Fitting an antibody to a bacterial nucleotidyl transferase domain

One leucine, near the start of a helix, sits where an antibody's VH and VL meet, ringed by aromatic side chains. It belongs to our target, a bacterial polymerase nucleotidyl transferase domain-containing protein. The structures here are computed, so every effect on binding is a prediction, not a measurement.

The target: MSVEEIKQSIAPILERNDVSFAGVFGSSARGENQPDSDLDLLVRFDTPKGLFALAGLQRELAERLRRDVDLVTEGALHPLMKPKVMRDLKVIYGE

The starting antibody Fv: VH: EVQLVESGGGLVKPGGSLKLSCAASGFTKYWFYMSWVRQTPEKRLEWVAMITSSGGNIYYPDSVKGRFTISRDNAKNTLYLQMSSLRSEDTAMYYCARFDGYSIRVYWGQGTLVTVSS VL: DIQMTQSPASQSASLGESVTITCLASQTIYKDLAWYQQKPGKSPQLLIYAASKLADGVPSRFSGSGSGTKFSFKISSLQAEDFVSYYCQQTLFLPFTFGGGTKLEIK

In silico complex, binder last:
Amino acid sequence: MSVEEIKQSIAPILERNDVSFAGVFGSSARGENQPDSDLDLLVRFDTPKGLFALAGLQRELAERLRRDVDLVTEGALHPLMKPKVMRDLKVIYGE
Amino acid sequence: EVQLVESGGGLVKPGGSLKLSCAASGFTKYWFYMSWVRQTPEKRLEWVAMITSSGGNIYYPDSVKGRFTISRDNAKNTLYLQMSSLRSEDTAMYYCARFDGYSIRVYWGQGTLVTVSS
Amino acid sequence: DIQMTQSPASQSASLGESVTITCLASQTIYKDLAWYQQKPGKSPQLLIYAASKLADGVPSRFSGSGSGTKFSFKISSLQAEDFVSYYCQQTLFLPFTFGGGTKLEIK
Repeated sequence: MSVEEIKQSIAPILERNDVSFAGVFGSSARGENQPDSDLDLLVRFDTPKGLFALAGLQRELAERLRRDVDLVTEGALHPLMKPKVMRDLKVIYGE
Repeated sequence: EVQLVESGGGLVKPGGSLKLSCAASGFTKYWFYMSWVRQTPEKRLEWVAMITSSGGNIYYPDSVKGRFTISRDNAKNTLYLQMSSLRSEDTAMYYCARFDGYSIRVYWGQGTLVTVSS
Repeated sequence: DIQMTQSPASQSASLGESVTITCLASQTIYKDLAWYQQKPGKSPQLLIYAASKLADGVPSRFSGSGSGTKFSFKISSLQAEDFVSYYCQQTLFLPFTFGGGTKLEIK
């Protein structure tokens, strides 16, 4: 599944879950993913979301895409990895 | 059902190292986080490491940062905690935990005891 | 880190009574608070999430309330098996910090 296909498939889910921004990173962003590999997805919300809200969104995305989704917020990124993640990021929702 | 079994605890001197394992069995369709939580002799609970399913996102509180490393082996369905530069305040029962966002459940192992003493 | 102040540290009560345990967060955590029960020699078990929602299989005599910085956990009509320890945990921001715990003892 291409990045554009992912974008089209999950945009409604992101919208109803108050996601203001989403981008793909890691192997999927570089076109190196395998059929069963996890999708690394960086998200930002309009308001803070706790553990249970994040878990619900991750489950819904994984069910829609039929693959594991590794959902991450910007604050959860390791500081040394942030520049690389942001450089490789392919934006699929918001700005 | 989901079962988590910790191992690798024991007695170690200050400055020493120890590697904990958590073998997971049973099935969860989608899981969100795996973590290590410790309980001190004073019965305080502390979250000491967390890792996402892909292994790409890892967190440590300042109390263990630089000394502990969490990792996963997906093929063996096993979570690890490598501990180094151990101190007496690291003495605790170490629990492996899995948060399952699908079922809204937290699964825990029975714990493995780490004692850091001279 | 968000500090969780849990009170009381210990409480004595009789069978059939009700007790209330309080947790205070050092900043707003909205409703992102969980309550756990821990029996001696066992790992913690989730009782309540999102401040007030009962986990599956938890008896209705357990309840939670609150939002923002102040949260309450109540056990109505205490049973013998309820005289164990209880912990709150904020689940909004990493690290997901715990309260200091409350040991409930039979009078």

Numbering runs sequentially along each chain, with no antibody scheme. Antibody residues are labeled VH or VL, while target residues, like that leucine, L51, stand alone. Each variant builds on the baseline, the best design so far, and only improvements carry forward.

We begin with VH F32→R + VH S53→K. The phenylalanine lies against L51, L54, A55 and Q58, while the serine grazes D38 and D70. With these swaps in place, predicted binding is about the same as the baseline's. The arginine hydrogen-bonds to Q58 and the L71 backbone, perhaps offsetting lost packing. The lysine finds no lasting partner.

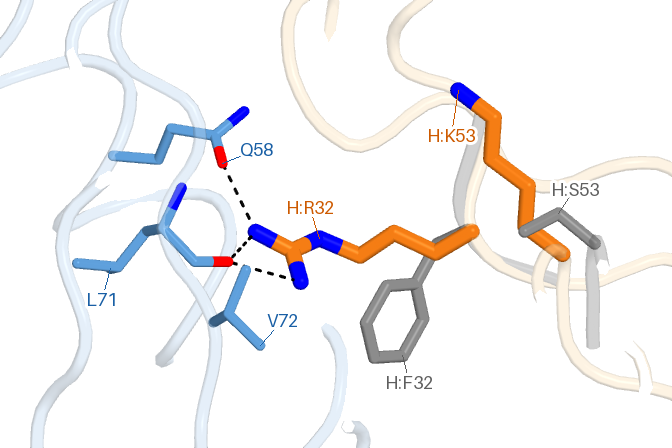
VH F32→R + VH S53→K near Q58, L71 and V72, with the old binder overlaid on the new pose, old side chains gray, new ones orange and target residues blue. Only one of the repeated predictions is pictured each time, with dashes for its possible hydrogen bonds; the description keeps to bonds found in a majority of the models.

VL L92→Y + VL F93→Y changes CDR-L3, where both residues touch P48 and the leucine also meets K49. Relative to the baseline, the pair seems to disfavor complex formation in the model. No reliable pose emerges, so contacts cannot explain why.

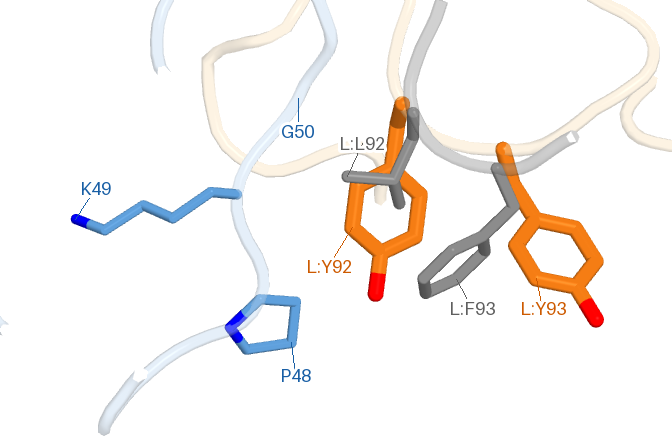
VL L92→Y + VL F93→Y beside P48, K49 and G50.

VH F32→Y + VH Y33→F moves a hydroxyl between neighboring rings that both touch L51. The predicted effect on binding is neutral. VH F33 still meets L51, so that hydroxyl looks dispensable. VH Y32 loses steady contact, but VH W31 settles against Q58 and may compensate.

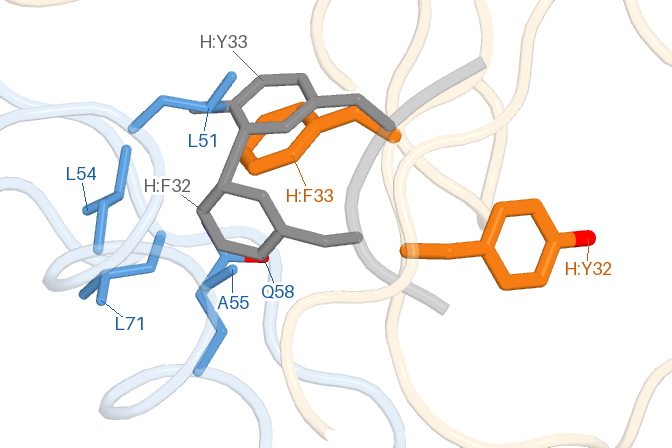
VH F32→Y + VH Y33→F with L51, L54, A55, Q58 and L71.

VH F99→D + VL T91→Y alters residues covering L51 and F52, the threonine also sharing a backbone hydrogen bond with L51. Predicted affinity falls below the baseline's. The pose is uncertain, though either a buried charge or a bulky ring could upset this greasy patch.

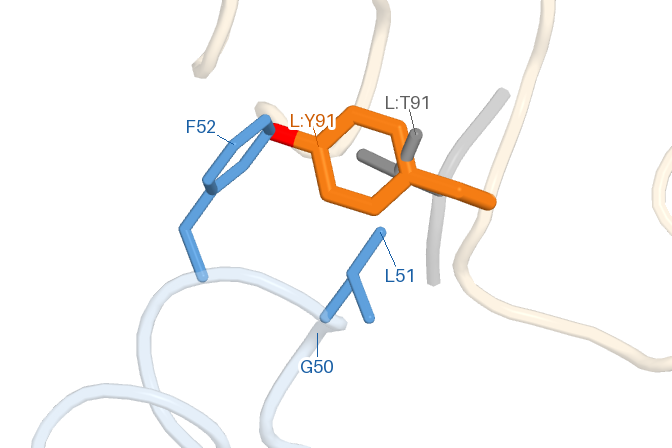
VL T91→Y, overlaid on the earlier pose, near G50, L51 and F52.

VH S53→R + VL L92→Y replaces the serine skimming D38 and D70 and the leucine on P48 and K49. The change seems to hurt predicted binding. There is no trustworthy pose to inspect, but VL Y92 has now appeared in two setbacks.

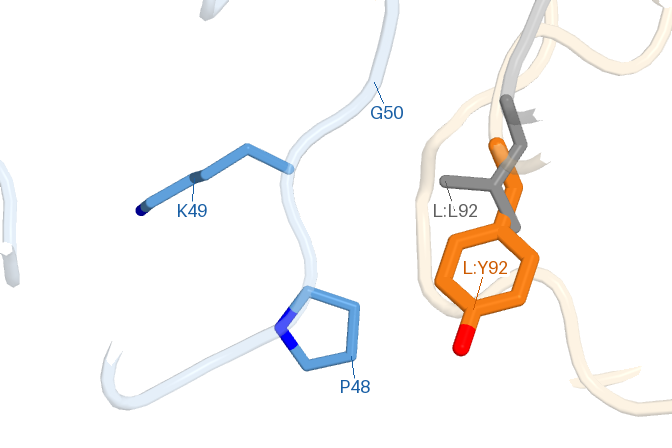
VL L92→Y next to P48, K49 and G50.

In CDR-H3, VH F99→L + VH Y102→W exchanges a ring on L51, F52 and A55 and another on R59. With both in place, modeled binding is stronger, and this becomes the baseline. The leucine keeps the same partners, suggesting that a nonpolar side chain suffices without a ring. The tryptophan reaches E63 and makes a backbone hydrogen bond to R59, while VH V106 joins in on F52.

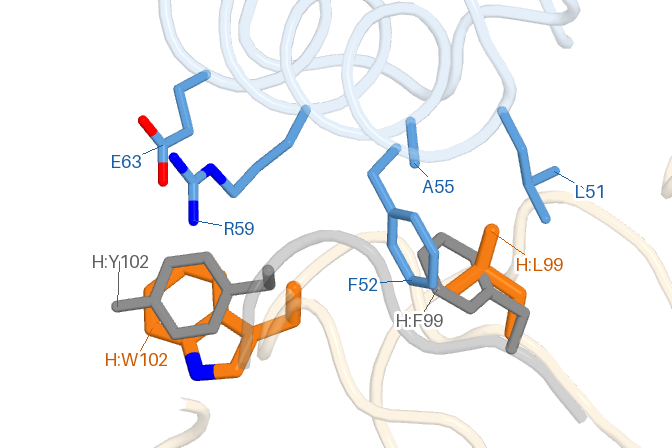
VH F99→L + VH Y102→W along L51, F52, A55, R59 and E63.

VH S54→H + VL L92→Y replaces a serine hydrogen-bonded to D70 and, again, the leucine on P48 and K49. Relative to the baseline, this is predicted to disfavor the complex. The histidine touches F25 and D70 without the hydrogen bond. The tyrosine keeps only P48, which VL F93 loses, hinting that a ring fits poorly here.

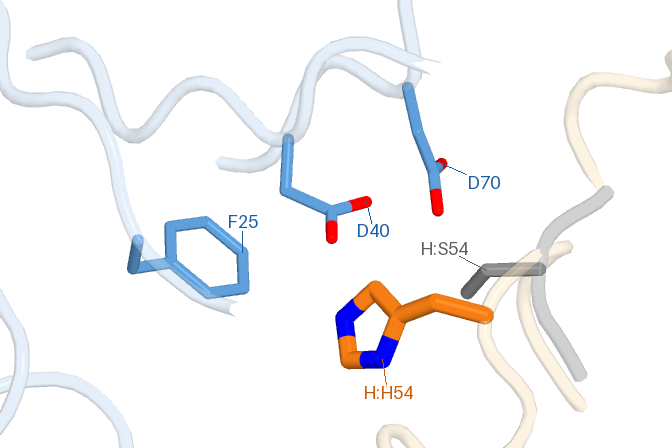
VH S54→H near F25, D40 and D70.

VL Y49→I + VL T91→L changes a framework tyrosine on F52 and the threonine against L51 and F52. The computed effect on binding is a reduction. Both new residues keep the old contacts, but VH L99 loses A55 and VL F93 loses P48. The fit may shift unfavorably, despite added hydrogen bonds to D70.

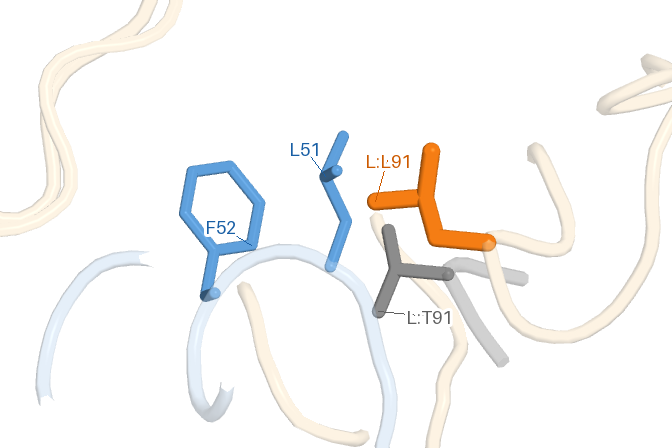
VL T91→L beside L51 and F52.

VH Y33→A + VH V106→F shrinks a side chain on L51 and enlarges one on F52. Predicted affinity drops far below the baseline's. Without a dependable pose, a cavity by L51 and crowding at F52 are only plausible guesses.

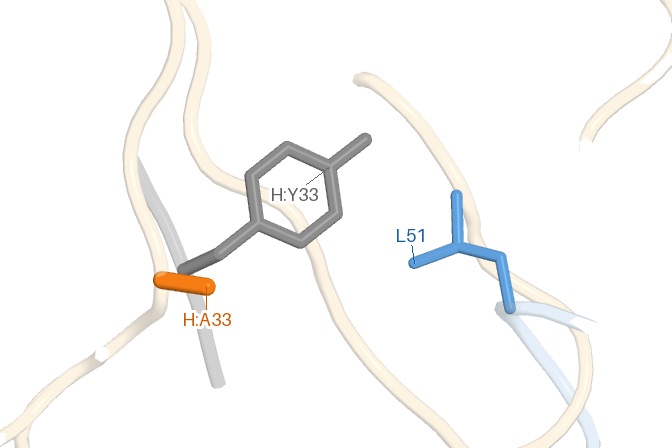
VH Y33→A, overlaid on the earlier pose, beside L51.

VH G56→F + VH G101→S replaces two glycines, the first brushing M81, the second A55 and R59. The change seems to help predicted binding, and both swaps stay. The phenylalanine nestles among F25, V72, M81 and V85, and its loop gains hydrogen bonds to the backbones of T73, A76 and H78. The serine touches A55 and hydrogen-bonds to Q58. Covering a second hydrophobic patch probably contributes.

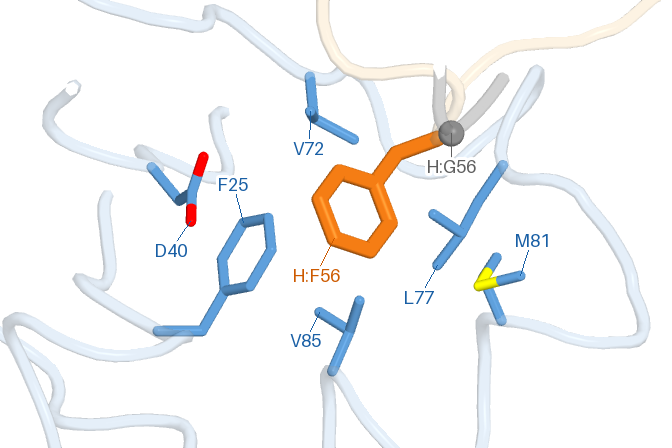
VH G56→F with F25, V72, L77, M81 and V85.

Next is VH W31→D + VH N57→Q. The tryptophan has no steady partner, while the asparagine touches V72 and bonds to the T73 and A76 backbones. With these in place, expected binding is about unchanged. The aspartate only grazes Q58, and the glutamine bonds to T73 and the L71 backbone, apparently an even trade.

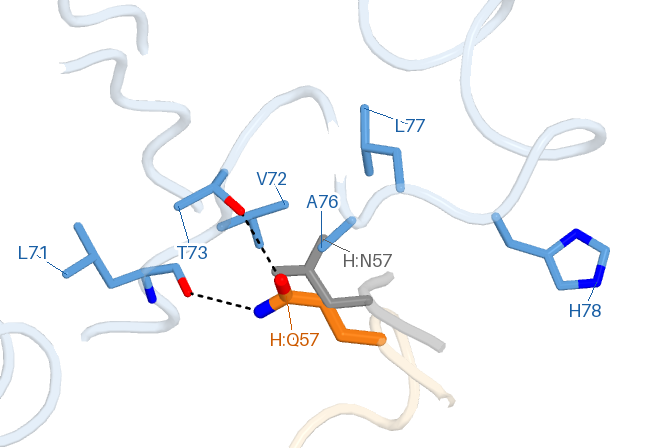
VH N57→Q near L71, V72, T73 and A76.

VH I58→Y + VH S101→Y replaces an isoleucine that touches H78 and shares a backbone bond with A76, plus the serine bonded to Q58. Relative to the baseline, modeled complex formation seems unaffected. Both hydrogen bonds go, but VH Y58 keeps H78 and VH Y101 spreads over A55, Q58 and R59, which may balance the loss.

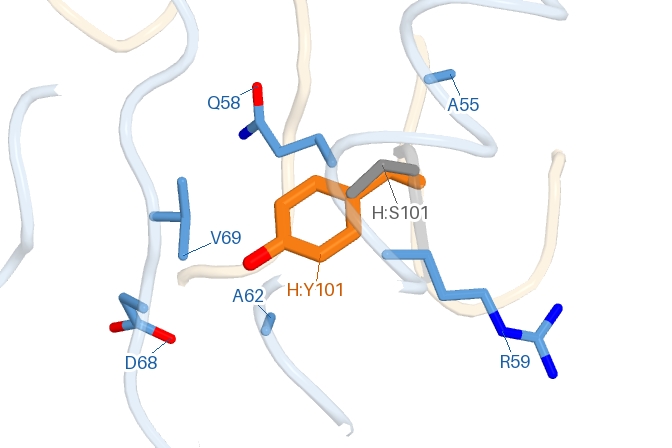
VH S101→Y with A55, Q58, R59 and A62.

VH K29→R + VH I104→L changes a lysine salt-bridged to D38 and an isoleucine on F52 and A55. The predicted effect is an improvement, giving a new baseline. The arginine pairs with D68, the leucine lies on A55 and R59, and VH W31 gains a backbone hydrogen bond to Q58. With charge unchanged, shape and reach are the likelier causes.

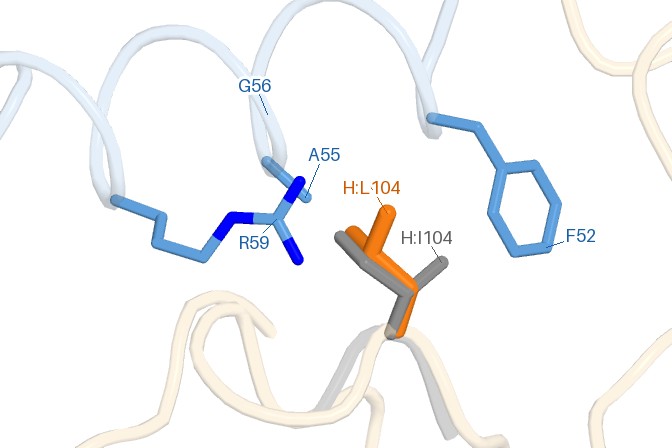
VH I104→L along F52, A55, G56 and R59.

In CDR-L1, VL Y30→I + VL D32→H replaces a tyrosine on P48 and an aspartate just reaching G50. Predicted affinity roughly matches the baseline's. The isoleucine lets go of P48 while the histidine rests on G50, so loss and gain may cancel.

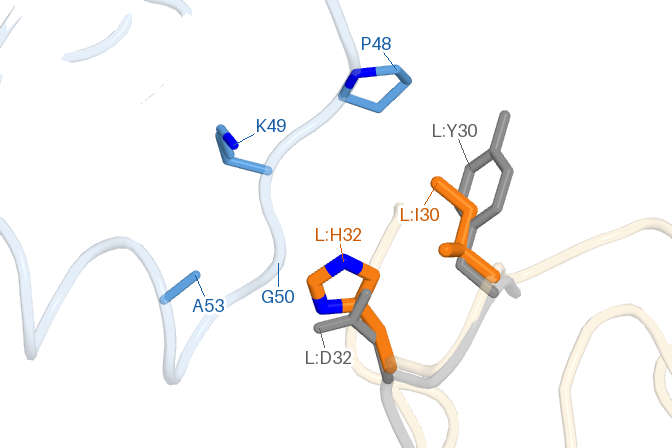
VL Y30→I + VL D32→H near P48, K49, G50 and A53.

VH W31→N + VL F96→I swaps the tryptophan now bonded to Q58 and a phenylalanine on L51. The change seems to do nothing to predicted binding. The asparagine hardly reaches Q58, but the isoleucine still meets L51, suggesting neither ring is essential.

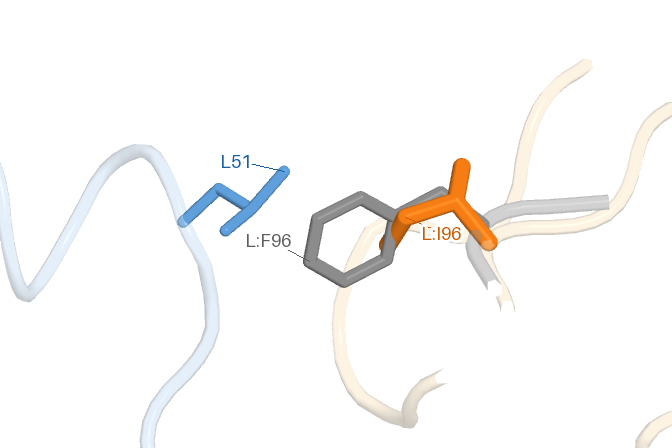
VL F96→I beside L51.

VL T91→D + VL F96→Y revisits that phenylalanine, along with the threonine that touches F52 and bonds to the L51 backbone. With both in place, predicted binding is stronger, and the pair joins the baseline. The aspartate keeps the threonine's contacts and adds packing against L51, which the tyrosine also touches. Such small differences do not readily explain the gain.

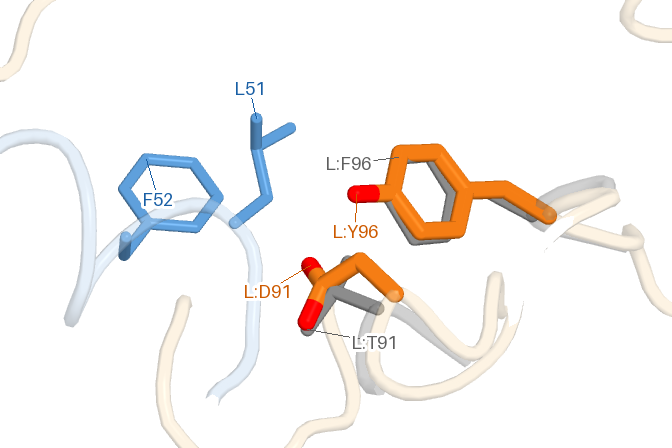
VL T91→D + VL F96→Y around L51 and F52.

VH Y30→R + VH F56→G removes a tyrosine lying across Q58, A62 and D68 and the ring in the patch around M81. Relative to the baseline, this seems to disfavor the modeled complex. The arginine forms salt bridges with D38, D68 and D70, while the glycine keeps only a backbone bond to H78. The new charge pairs apparently cannot repay the lost packing.

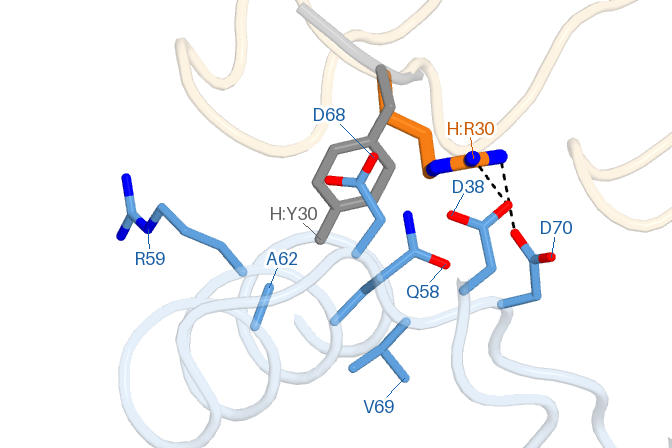
VH Y30→R with D38, Q58, A62, D68 and D70.

VH Y30→N + VL D91→T replaces the same tyrosine and reverts the aspartate on L51 and F52. Judged against the baseline, the predicted effect is neutral. The asparagine skims D68 and D70, and the threonine keeps the L51 backbone bond. Both old residues look replaceable, which points tentatively to losing VH F56 as the previous variant's problem.

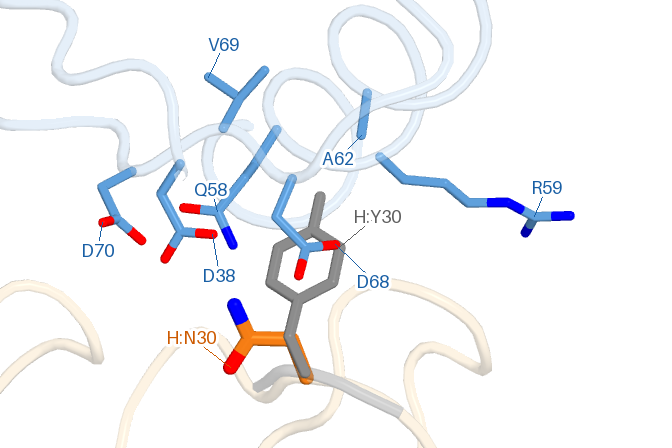
VH Y30→N with D38, Q58, A62, D68 and D70.

The best design carries VH K29→R + VH G56→F + VH F99→L + VH G101→S + VH Y102→W + VH I104→L + VL T91→D + VL F96→Y. It is predicted to bind far better than the start, with moderate confidence in the modeled interface.

Its sequence: VH: EVQLVESGGGLVKPGGSLKLSCAASGFTRYWFYMSWVRQTPEKRLEWVAMITSSGFNIYYPDSVKGRFTISRDNAKNTLYLQMSSLRSEDTAMYYCARLDSWSLRVYWGQGTLVTVSS VL: DIQMTQSPASQSASLGESVTITCLASQTIYKDLAWYQQKPGKSPQLLIYAASKLADGVPSRFSGSGSGTKFSFKISSLQAEDFVSYYCQQDLFLPYTFGGGTKLEIK

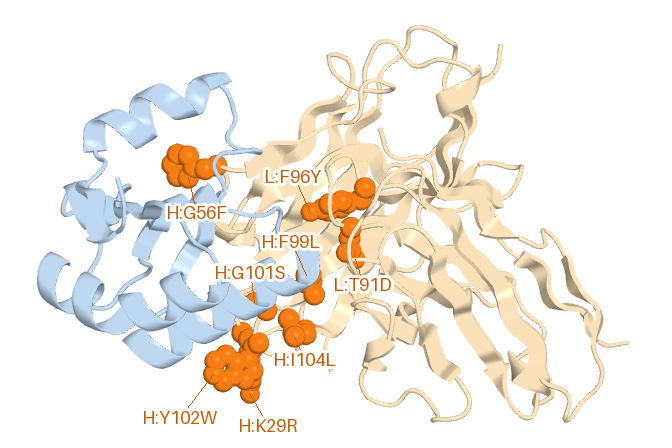
The whole final complex, with the target pale blue, the antibody pale orange and side chains that differ from the start as orange spheres.

Because the swaps come in pairs, lessons about single positions are inferences. The predictions favor covering two hydrophobic patches. Around L51 and F52, that means a ring at VH 33, leucine at VH 99, a sizable hydrophobic or aromatic residue at VL 96, and a compact threonine or aspartate at VL 91, bonded to the L51 backbone. On F25, V72, L77, M81 and V85, it means phenylalanine at VH 56, supported by an amide at VH 57 and backbone hydrogen bonds. Along the helix, the favored set is serine at VH 101, tryptophan at VH 102 and leucine at VH 104.

The predictions argue against tyrosine at VL 92, bulky residues at VL 91, and trimming VH 33 while enlarging VH 106. They also favor keeping hydrophobic packing over trading it for salt bridges to the target's aspartates.